Designing a minibinder against a DUF503 domain-containing protein

The target is a DUF503 domain-containing protein from Chloroflexota.

Target sequence: MAIGLLTLHLSIPDCHSLKQKRSRVQPIIARLHREFNIAAAETGRLDQHEEALIQCAALSTNNGEVQAFLQKVVDFTASHWPDIEILQYRIECV

Starting binder sequence: RSAFAFFGGSKNREGLKEFLRILFSMYRSGDYSPREKELIERVFDIFRKANPELYADVKREVQ

Predicted structure:
């Protein structure tokens, strides 16, 4: 069994308040829940309106499958919100 | 294959509950290094934030 943790570091352009940030980020998290049925939440940079950290978790039989699944989450996010920039992402396995 | 597809291809509550049961089992086993357990703890935090009721249900179940 392998556990994967995806950390997405997002830049949210033209975002001027924490209220606006939440309205931009909440749809992303809700869509990831629907599309992948994963555990996902905003976990960092909570006091910064132009950035967000979203973390997602997955479990599979091996590291390769976990990494491939989480890479699909990354690609999905990039394609469905092209106005939001993924500054970096990291996939960690145990 | 992902954990959700492996556990019956379900994108629902039961697949996430099974994931969390396995997570508790791994954490309690003693087979993981401190660094690996730290990653597992971060995954627990995701569940608590994303699905607090589901987390509480499973924690109660496995006690």
């Amino acid at each position: 069994m392998a556990i994967g943790l995806l950390t997405l570091h997002l830049s949210i352009p033209d975002c001027h308040s924490l209220k606006q940030k939440r309205s931009r980020v909440q749809p992303i998290i809700a869509r990831l829940h629907r599309e992948f049925n994963i555990a996902a939440a905003e976990t960092g940079r909570l006091d910064q309106h132009e950035e967000a950290l979203i973390q997602c978790a997955a479990l599979s039989t091996n590291n390769g499958e976990v990494q491939a699944f989480l890479q699909k989450v990354v690609d999905f996010t990039a394609s469905h919100w092209p106005d939001i920039e993924i500054l970096q992402y990291r996939i960690e396995c145990v | 294959r992902s954990a959700f597809a492996f556990f019956g291809g379900s994108k629902n509550r039961e697949g996430l509950k099974e994931f969390l049961r396995i997570l508790f089992s791994m954490y309690r086993s003693g087979d993981y290094s401190p660094r690996e357990k730290e990653l597992i703890e971060r995954v627990f935090d995701i569940f608590r934030k994303a699905n607090p009721e589901l987390y509480a249900d499973v924690k109660r179940e496995v006690q």

All structures and binding outcomes described here are computed predictions, not measurements.

1. The first design makes the swaps F7V/L16R in the starting binder, our initial template, and is predicted to be tolerated. Binder positions 7, in helix 1, and 16, in helix 2, make no lasting contact with the target before or after, which may explain why even a new charge matters little. Only improvements are carried forward, so the template is unchanged.

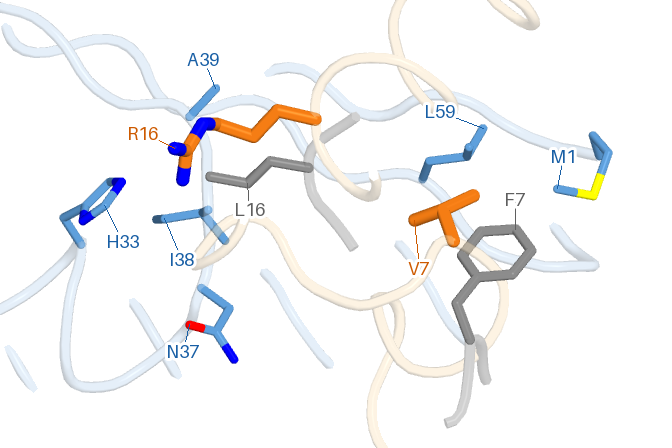
F7V/L16R with target residues including N37, A39 and L59; old side chains are gray, new ones orange and target residues blue. Each close-up shows one of several predicted models, with close polar atoms joined by dashes; the discussion ignores those that don't recur across predictions.

2. E36W/A50Y, both in helix 3, is predicted to be damaging. In the template, E36 rests against target V94, while A50 only grazes target H33, A40 and A41. With two large aromatic rings added, the binder can no longer be placed reliably. Crowding is a plausible cause, but either swap could be responsible.

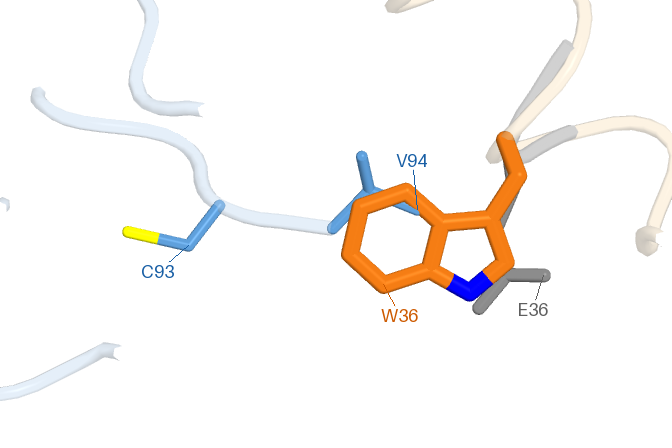
E36W beside target C93 and V94, with the variant laid onto the template's pose.

3. For G8K/N12S, the predicted effect is neutral. Position 8 in helix 1 has no steady partner on the target as either glycine or lysine. In the following loop, serine brushes target N37 just as asparagine does, so one small polar residue seems to stand in for another.

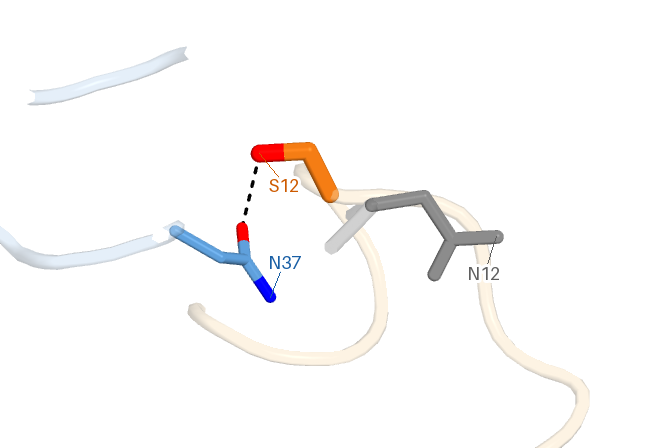
N12S beside target N37.

4. The predicted effect of F4Y/I46R is negative. Binder F4, in helix 1, lies against target F69, and I46, in helix 3, nestles among target A39, A40, Q55 and C56. The variant has no dependable binding position. A long, charged arginine probably suits that compact, largely nonpolar site poorly, although tyrosine's added hydroxyl may also contribute.

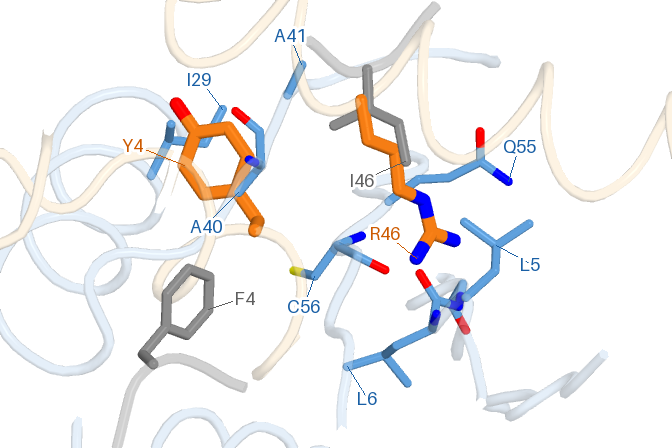
F4Y/I46R laid onto the template's pose, with target residues including A40, Q55 and C56.

5. N12S/R13S is predicted to be tolerated. The binder's loop loses its faint touch on target N37, and position 13 in helix 2 engages the target with neither side chain. That touch and the arginine's charge both appear dispensable.

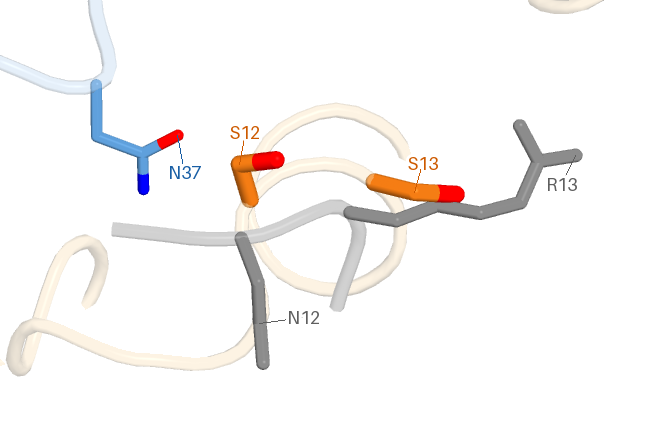
N12S/R13S with target N37.

6. The single swap S2N leaves predicted binding about the same. S2, in the loop at the binder's N terminus, skims target L59, S60 and E65, whereas asparagine holds no consistent contact. Such glancing contacts at the end of a chain probably contribute little.

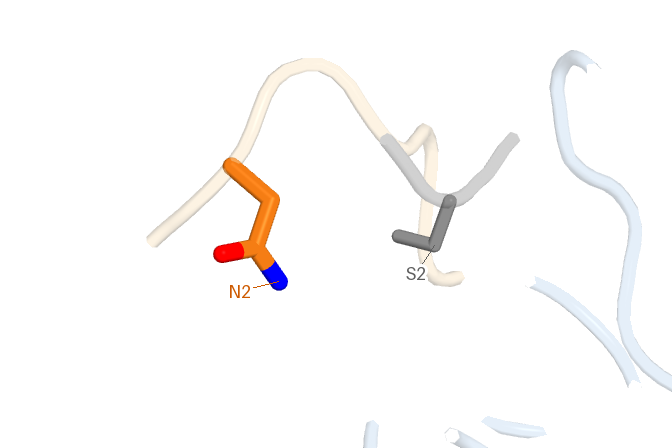
S2N with the template laid onto the new pose and no target residue near enough to draw.

7. N12D/F19Y is predicted to be tolerated. The binder's loop again lets go of target N37. In helix 2, F19 covers target strand residues A57, A58 and L59; tyrosine keeps only L59, while binder I40 picks up target I3. The interface seems able to adjust to a slightly different aromatic ring, without net gain.

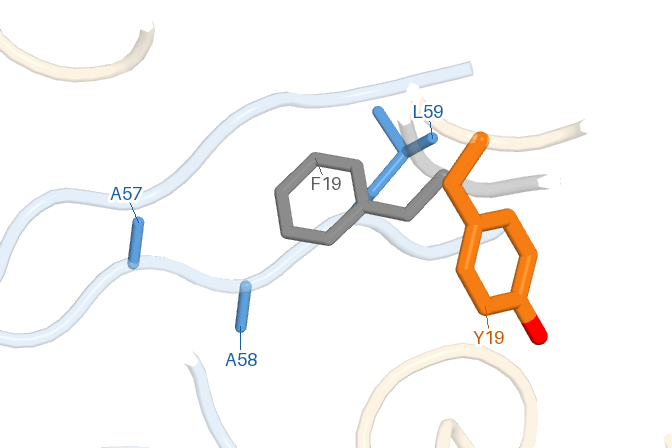
F19Y with target A57, A58 and L59.

8. I46W, in helix 3, is predicted to be damaging. The isoleucine's fit against target A39, A40, Q55 and C56 gives way to a complex with no well-defined arrangement. Because this swap comes alone, the loss belongs to it. Tryptophan is hydrophobic too, so the site apparently selects for size and shape as well.

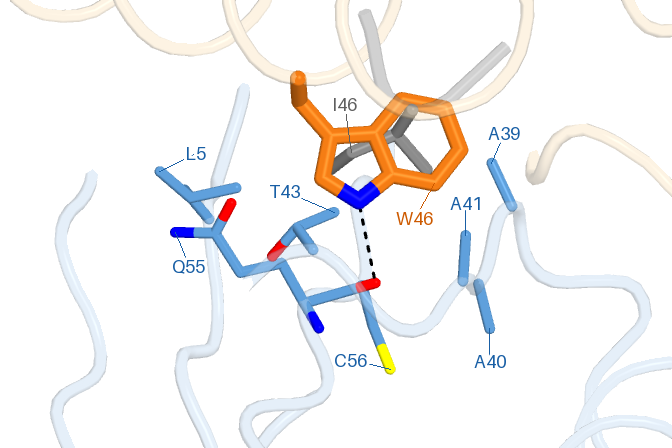
I46W among target residues including A39, A40, Q55 and C56.

9. With R42A/F47N, both in helix 3, the predicted effect is neutral. R42 leans on target L5 and forms a salt bridge with target E92, while alanine scarcely reaches L5 and Q55. Asparagine likewise loosens the contact of F47 with target A39. Elsewhere, binder F19 loses target A57 and A58, and binder I40 gains target V94. The contacts do not readily explain why so much can be lost at no evident cost.

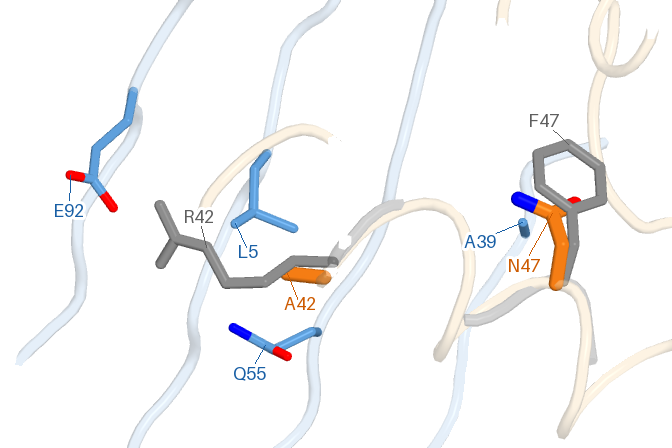
R42A/F47N with target L5, A39, Q55 and E92.

10. E36Y has a negative predicted effect. The helix 3 glutamate sits against target V94, and with tyrosine there the binder's placement becomes uncertain. Together with design 2, this suggests that a bulky ring fits poorly here, even beside a hydrophobic valine.

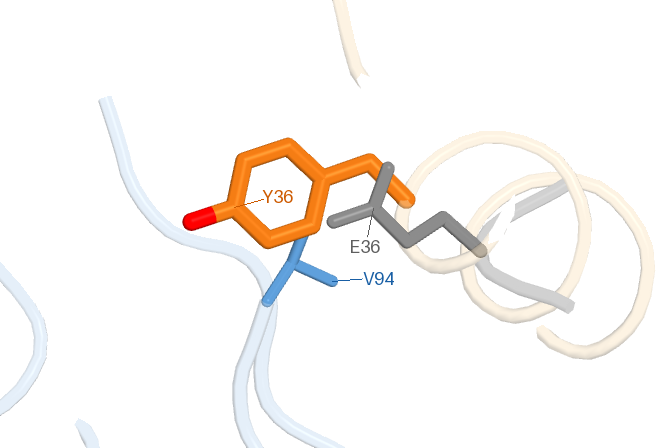
E36Y beside target V94.

11. S2N/F4L is predicted to be tolerated. Binder position 2 again gives up its light contacts. In helix 1, leucine lacks the phenylalanine's packing against target F69 and only brushes target L59 and S60, while binder F7 settles onto target A58. The contact between the two aromatic rings thus appears replaceable.

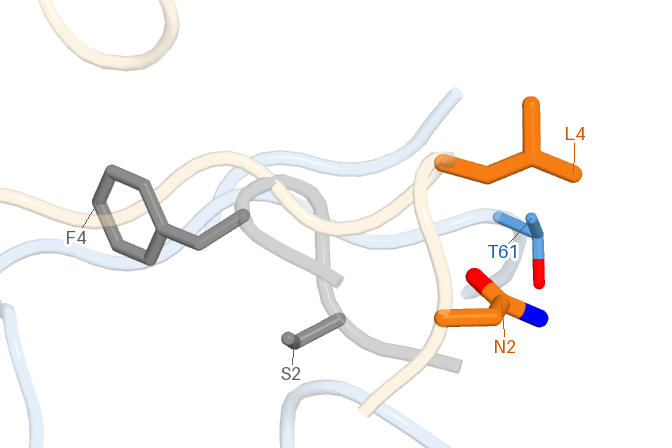
S2N/F4L with target T61, the template laid onto the new pose.

12. I46G/F47L is predicted to be damaging. These helix 3 neighbors both touch target A39, with I46 also reaching A40, Q55 and C56, and no reliable complex emerges once they are replaced. Glycine removes the side chain and tends to destabilize helices. Since position 47 accepts asparagine in design 9, I46G is the likelier cause, though it is not tested alone.

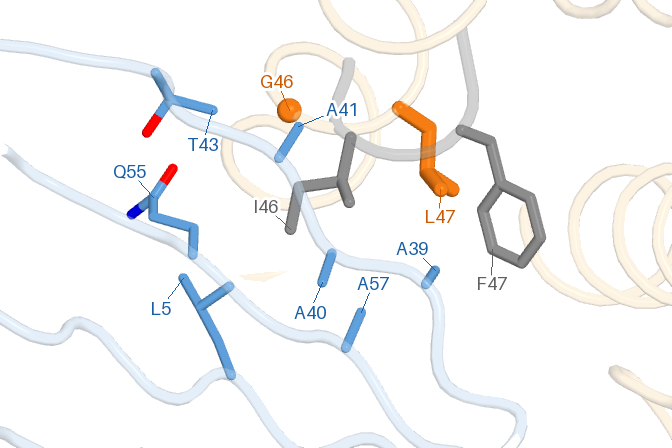
I46G/F47L with target residues including A39, A40 and Q55.

13. For N12Y/F19I, the predicted effect is negative. The template's loop residue N12 hardly meets target N37, whereas F19 spans target A57, A58 and L59; the variant cannot be positioned with confidence. A branched isoleucine may fail to cover the strand as a flat ring does, but a cost from the loop tyrosine cannot be excluded.

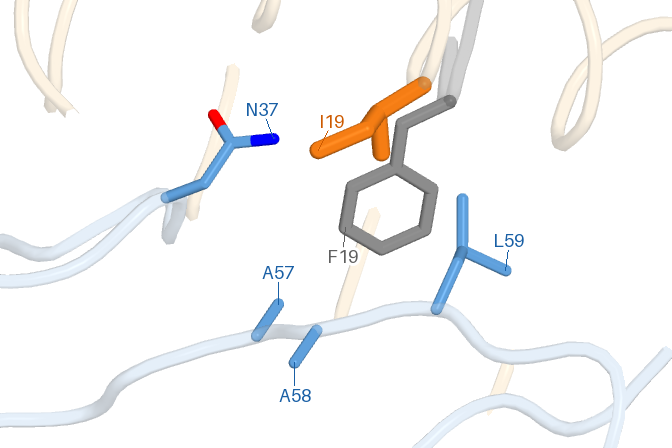
F19I with target N37, A57, A58 and L59.

14. F4T/L23Y is predicted to be damaging. It alters two hydrophobic contacts, F4 in helix 1 with target F69 and L23 in helix 2 with target I3, and leaves the binding geometry unresolved. Threonine is a relatively poor helix former, and tyrosine may be too large for the leucine's place. This design cannot separate the two explanations.

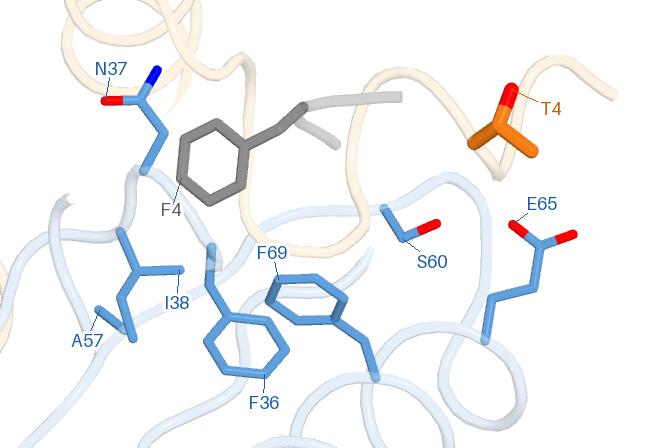
F4T laid onto the template's pose, with target residues including S60, E65 and F69.

15. A50M is predicted to be strongly advantageous. In helix 3, alanine only just reaches target H33, A40 and A41, whereas methionine packs against H33, on a target helix, and A39, on a strand. Its long, flexible, nonpolar side chain plausibly fills space that alanine leaves empty. The gain comes even though binder F4 loses target F69. This design becomes the template.

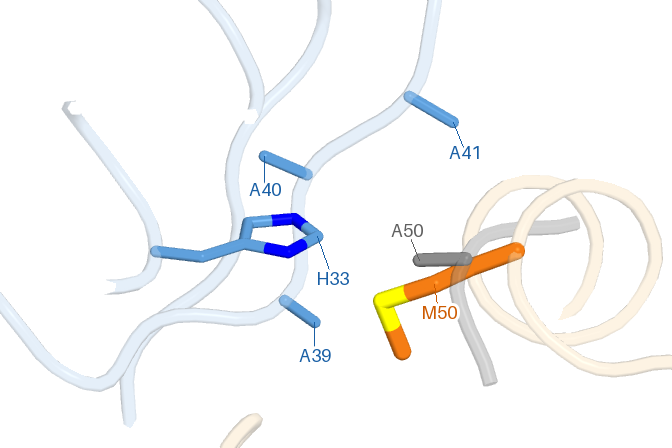
A50M with target H33, A39, A40 and A41.

16. Against the new template, F19L/R42M has a strongly negative predicted effect. It removes the helix 2 ring that faces the target strand around L59 and the helix 3 arginine near target L5 and E92, and no trustworthy placement remains. Position 42 accepts alanine in design 9, while design 13 also suffers without a ring at 19. That points toward F19L, although neither swap is isolated.

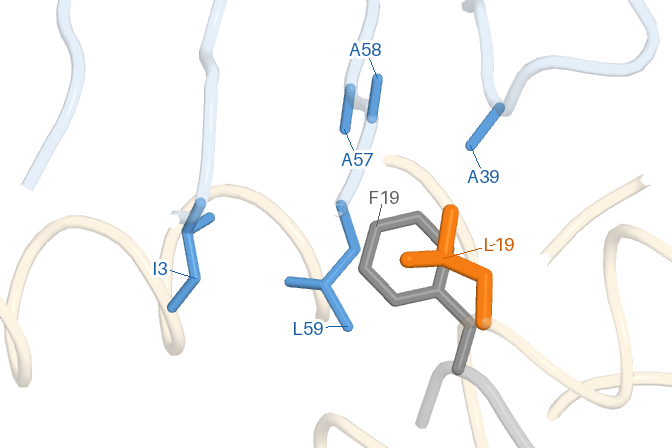
F19L with target I3, A39, A57, A58 and L59.

17. D45H/I46R, in helix 3, is predicted to be severely damaging. D45 makes only slight contact with target T43, while I46 occupies the patch of target A39, A40, Q55 and C56. The variant finds no convincing position on the target. As in design 4, arginine at 46 is the natural suspect, but the histidine's share is unknown.

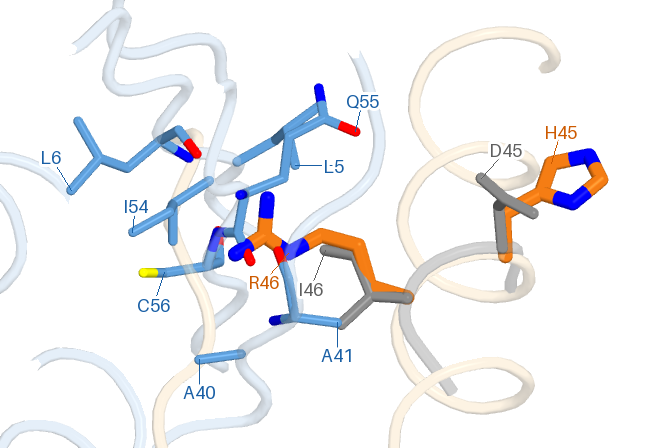
D45H/I46R laid onto the template's pose, with target residues including A40, Q55 and C56.

18. The predicted effect of L39I/D45K, also in helix 3, is positive. In the template, L39 contacts target L5, E92, C93 and V94, of which isoleucine keeps L5 and V94. Where D45 merely grazes target T43, lysine lies against it and hydrogen bonds to its backbone. Binder K49 stops packing on T43, and binder I40 gains target V94. Lysine's reach and donor group offer a reasonable explanation, but the credit belongs to the pair. Both swaps join A50M in the template.

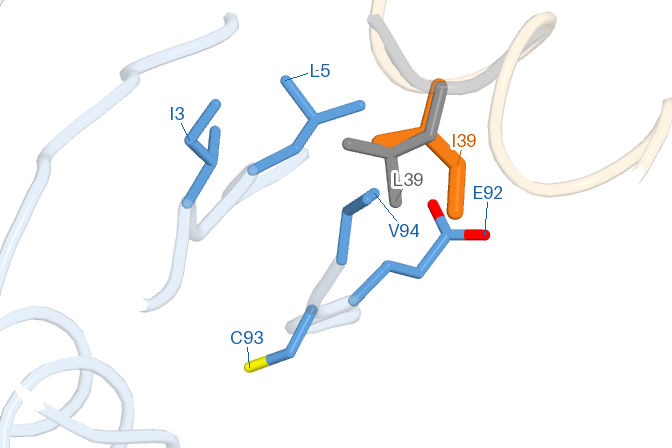
L39I with target I3, L5, E92, C93 and V94.

19. K49R is predicted to be tolerated. The helix 3 lysine lightly touches target A41, E42, T43 and L46, while arginine hydrogen bonds to the backbone of E42 and rests on L46. These closer contacts bring no clear predicted benefit, perhaps because ordering a flexible side chain and displacing water offset them. The swap is not kept.

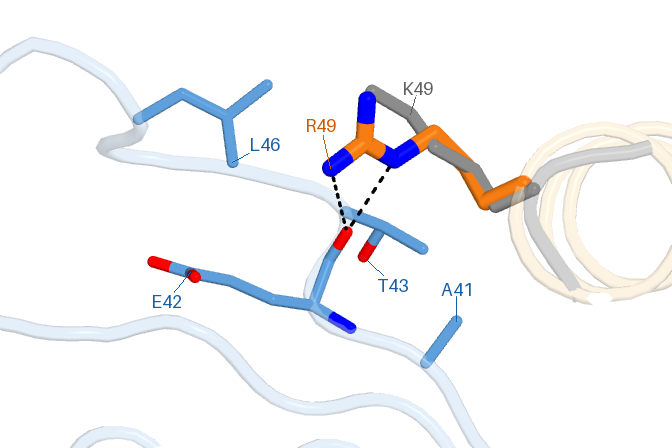
K49R with target A41, E42, T43 and L46.

The best design overall is design 18, which carries L39I/D45K/A50M and is predicted to bind far better than the starting binder, with a confidently modelled interface.

Final binder sequence: RSAFAFFGGSKNREGLKEFLRILFSMYRSGDYSPREKEIIERVFKIFRKMNPELYADVKREVQ

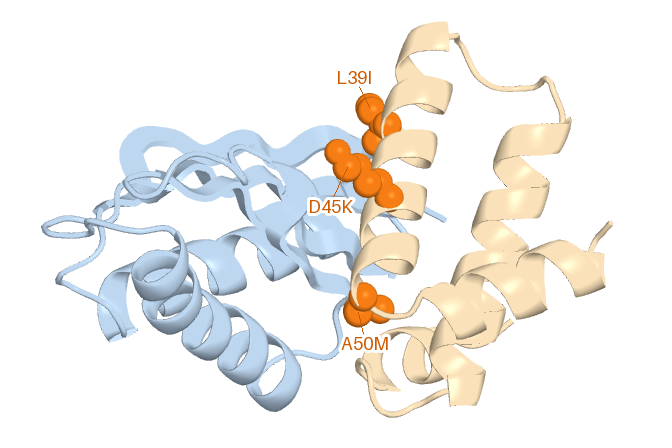
The final complex, with the target pale blue, the binder pale orange and the side chains changed by L39I/D45K/A50M as orange spheres.

What does this target want from a binder? The predictions favor a mostly hydrophobic face, built from helices 2 and 3, laid across the target's strands. From helix 2, F19, I22, L23 and M26 cover the area around target I3 and L59. Binder Y32, E36, I39 and I40 gather around target V94, and binder V43 meets target L5 and A57. At binder position 19, an aromatic ring appears preferred: the design with tyrosine holds its ground, while those with isoleucine or leucine do worse, each alongside another swap.

Along helix 3, the predictions favor keeping isoleucine at 46, against target A39, A40, Q55 and C56, and placing methionine at 50 to reach target H33 and A39, the clearest single gain. They also favor lysine at 45, bonded to the backbone of target T43, together with isoleucine at 39.

The changes to avoid are tryptophan at binder position 46, probably arginine or glycine there too, and large aromatic residues at 36. The salt bridge from binder R42 to target E92 appears optional in the starting binder, and the swaps tried at binder positions 2, 7, 8, 12, 13 and 16, which have little or no target contact, offer no predicted advantage.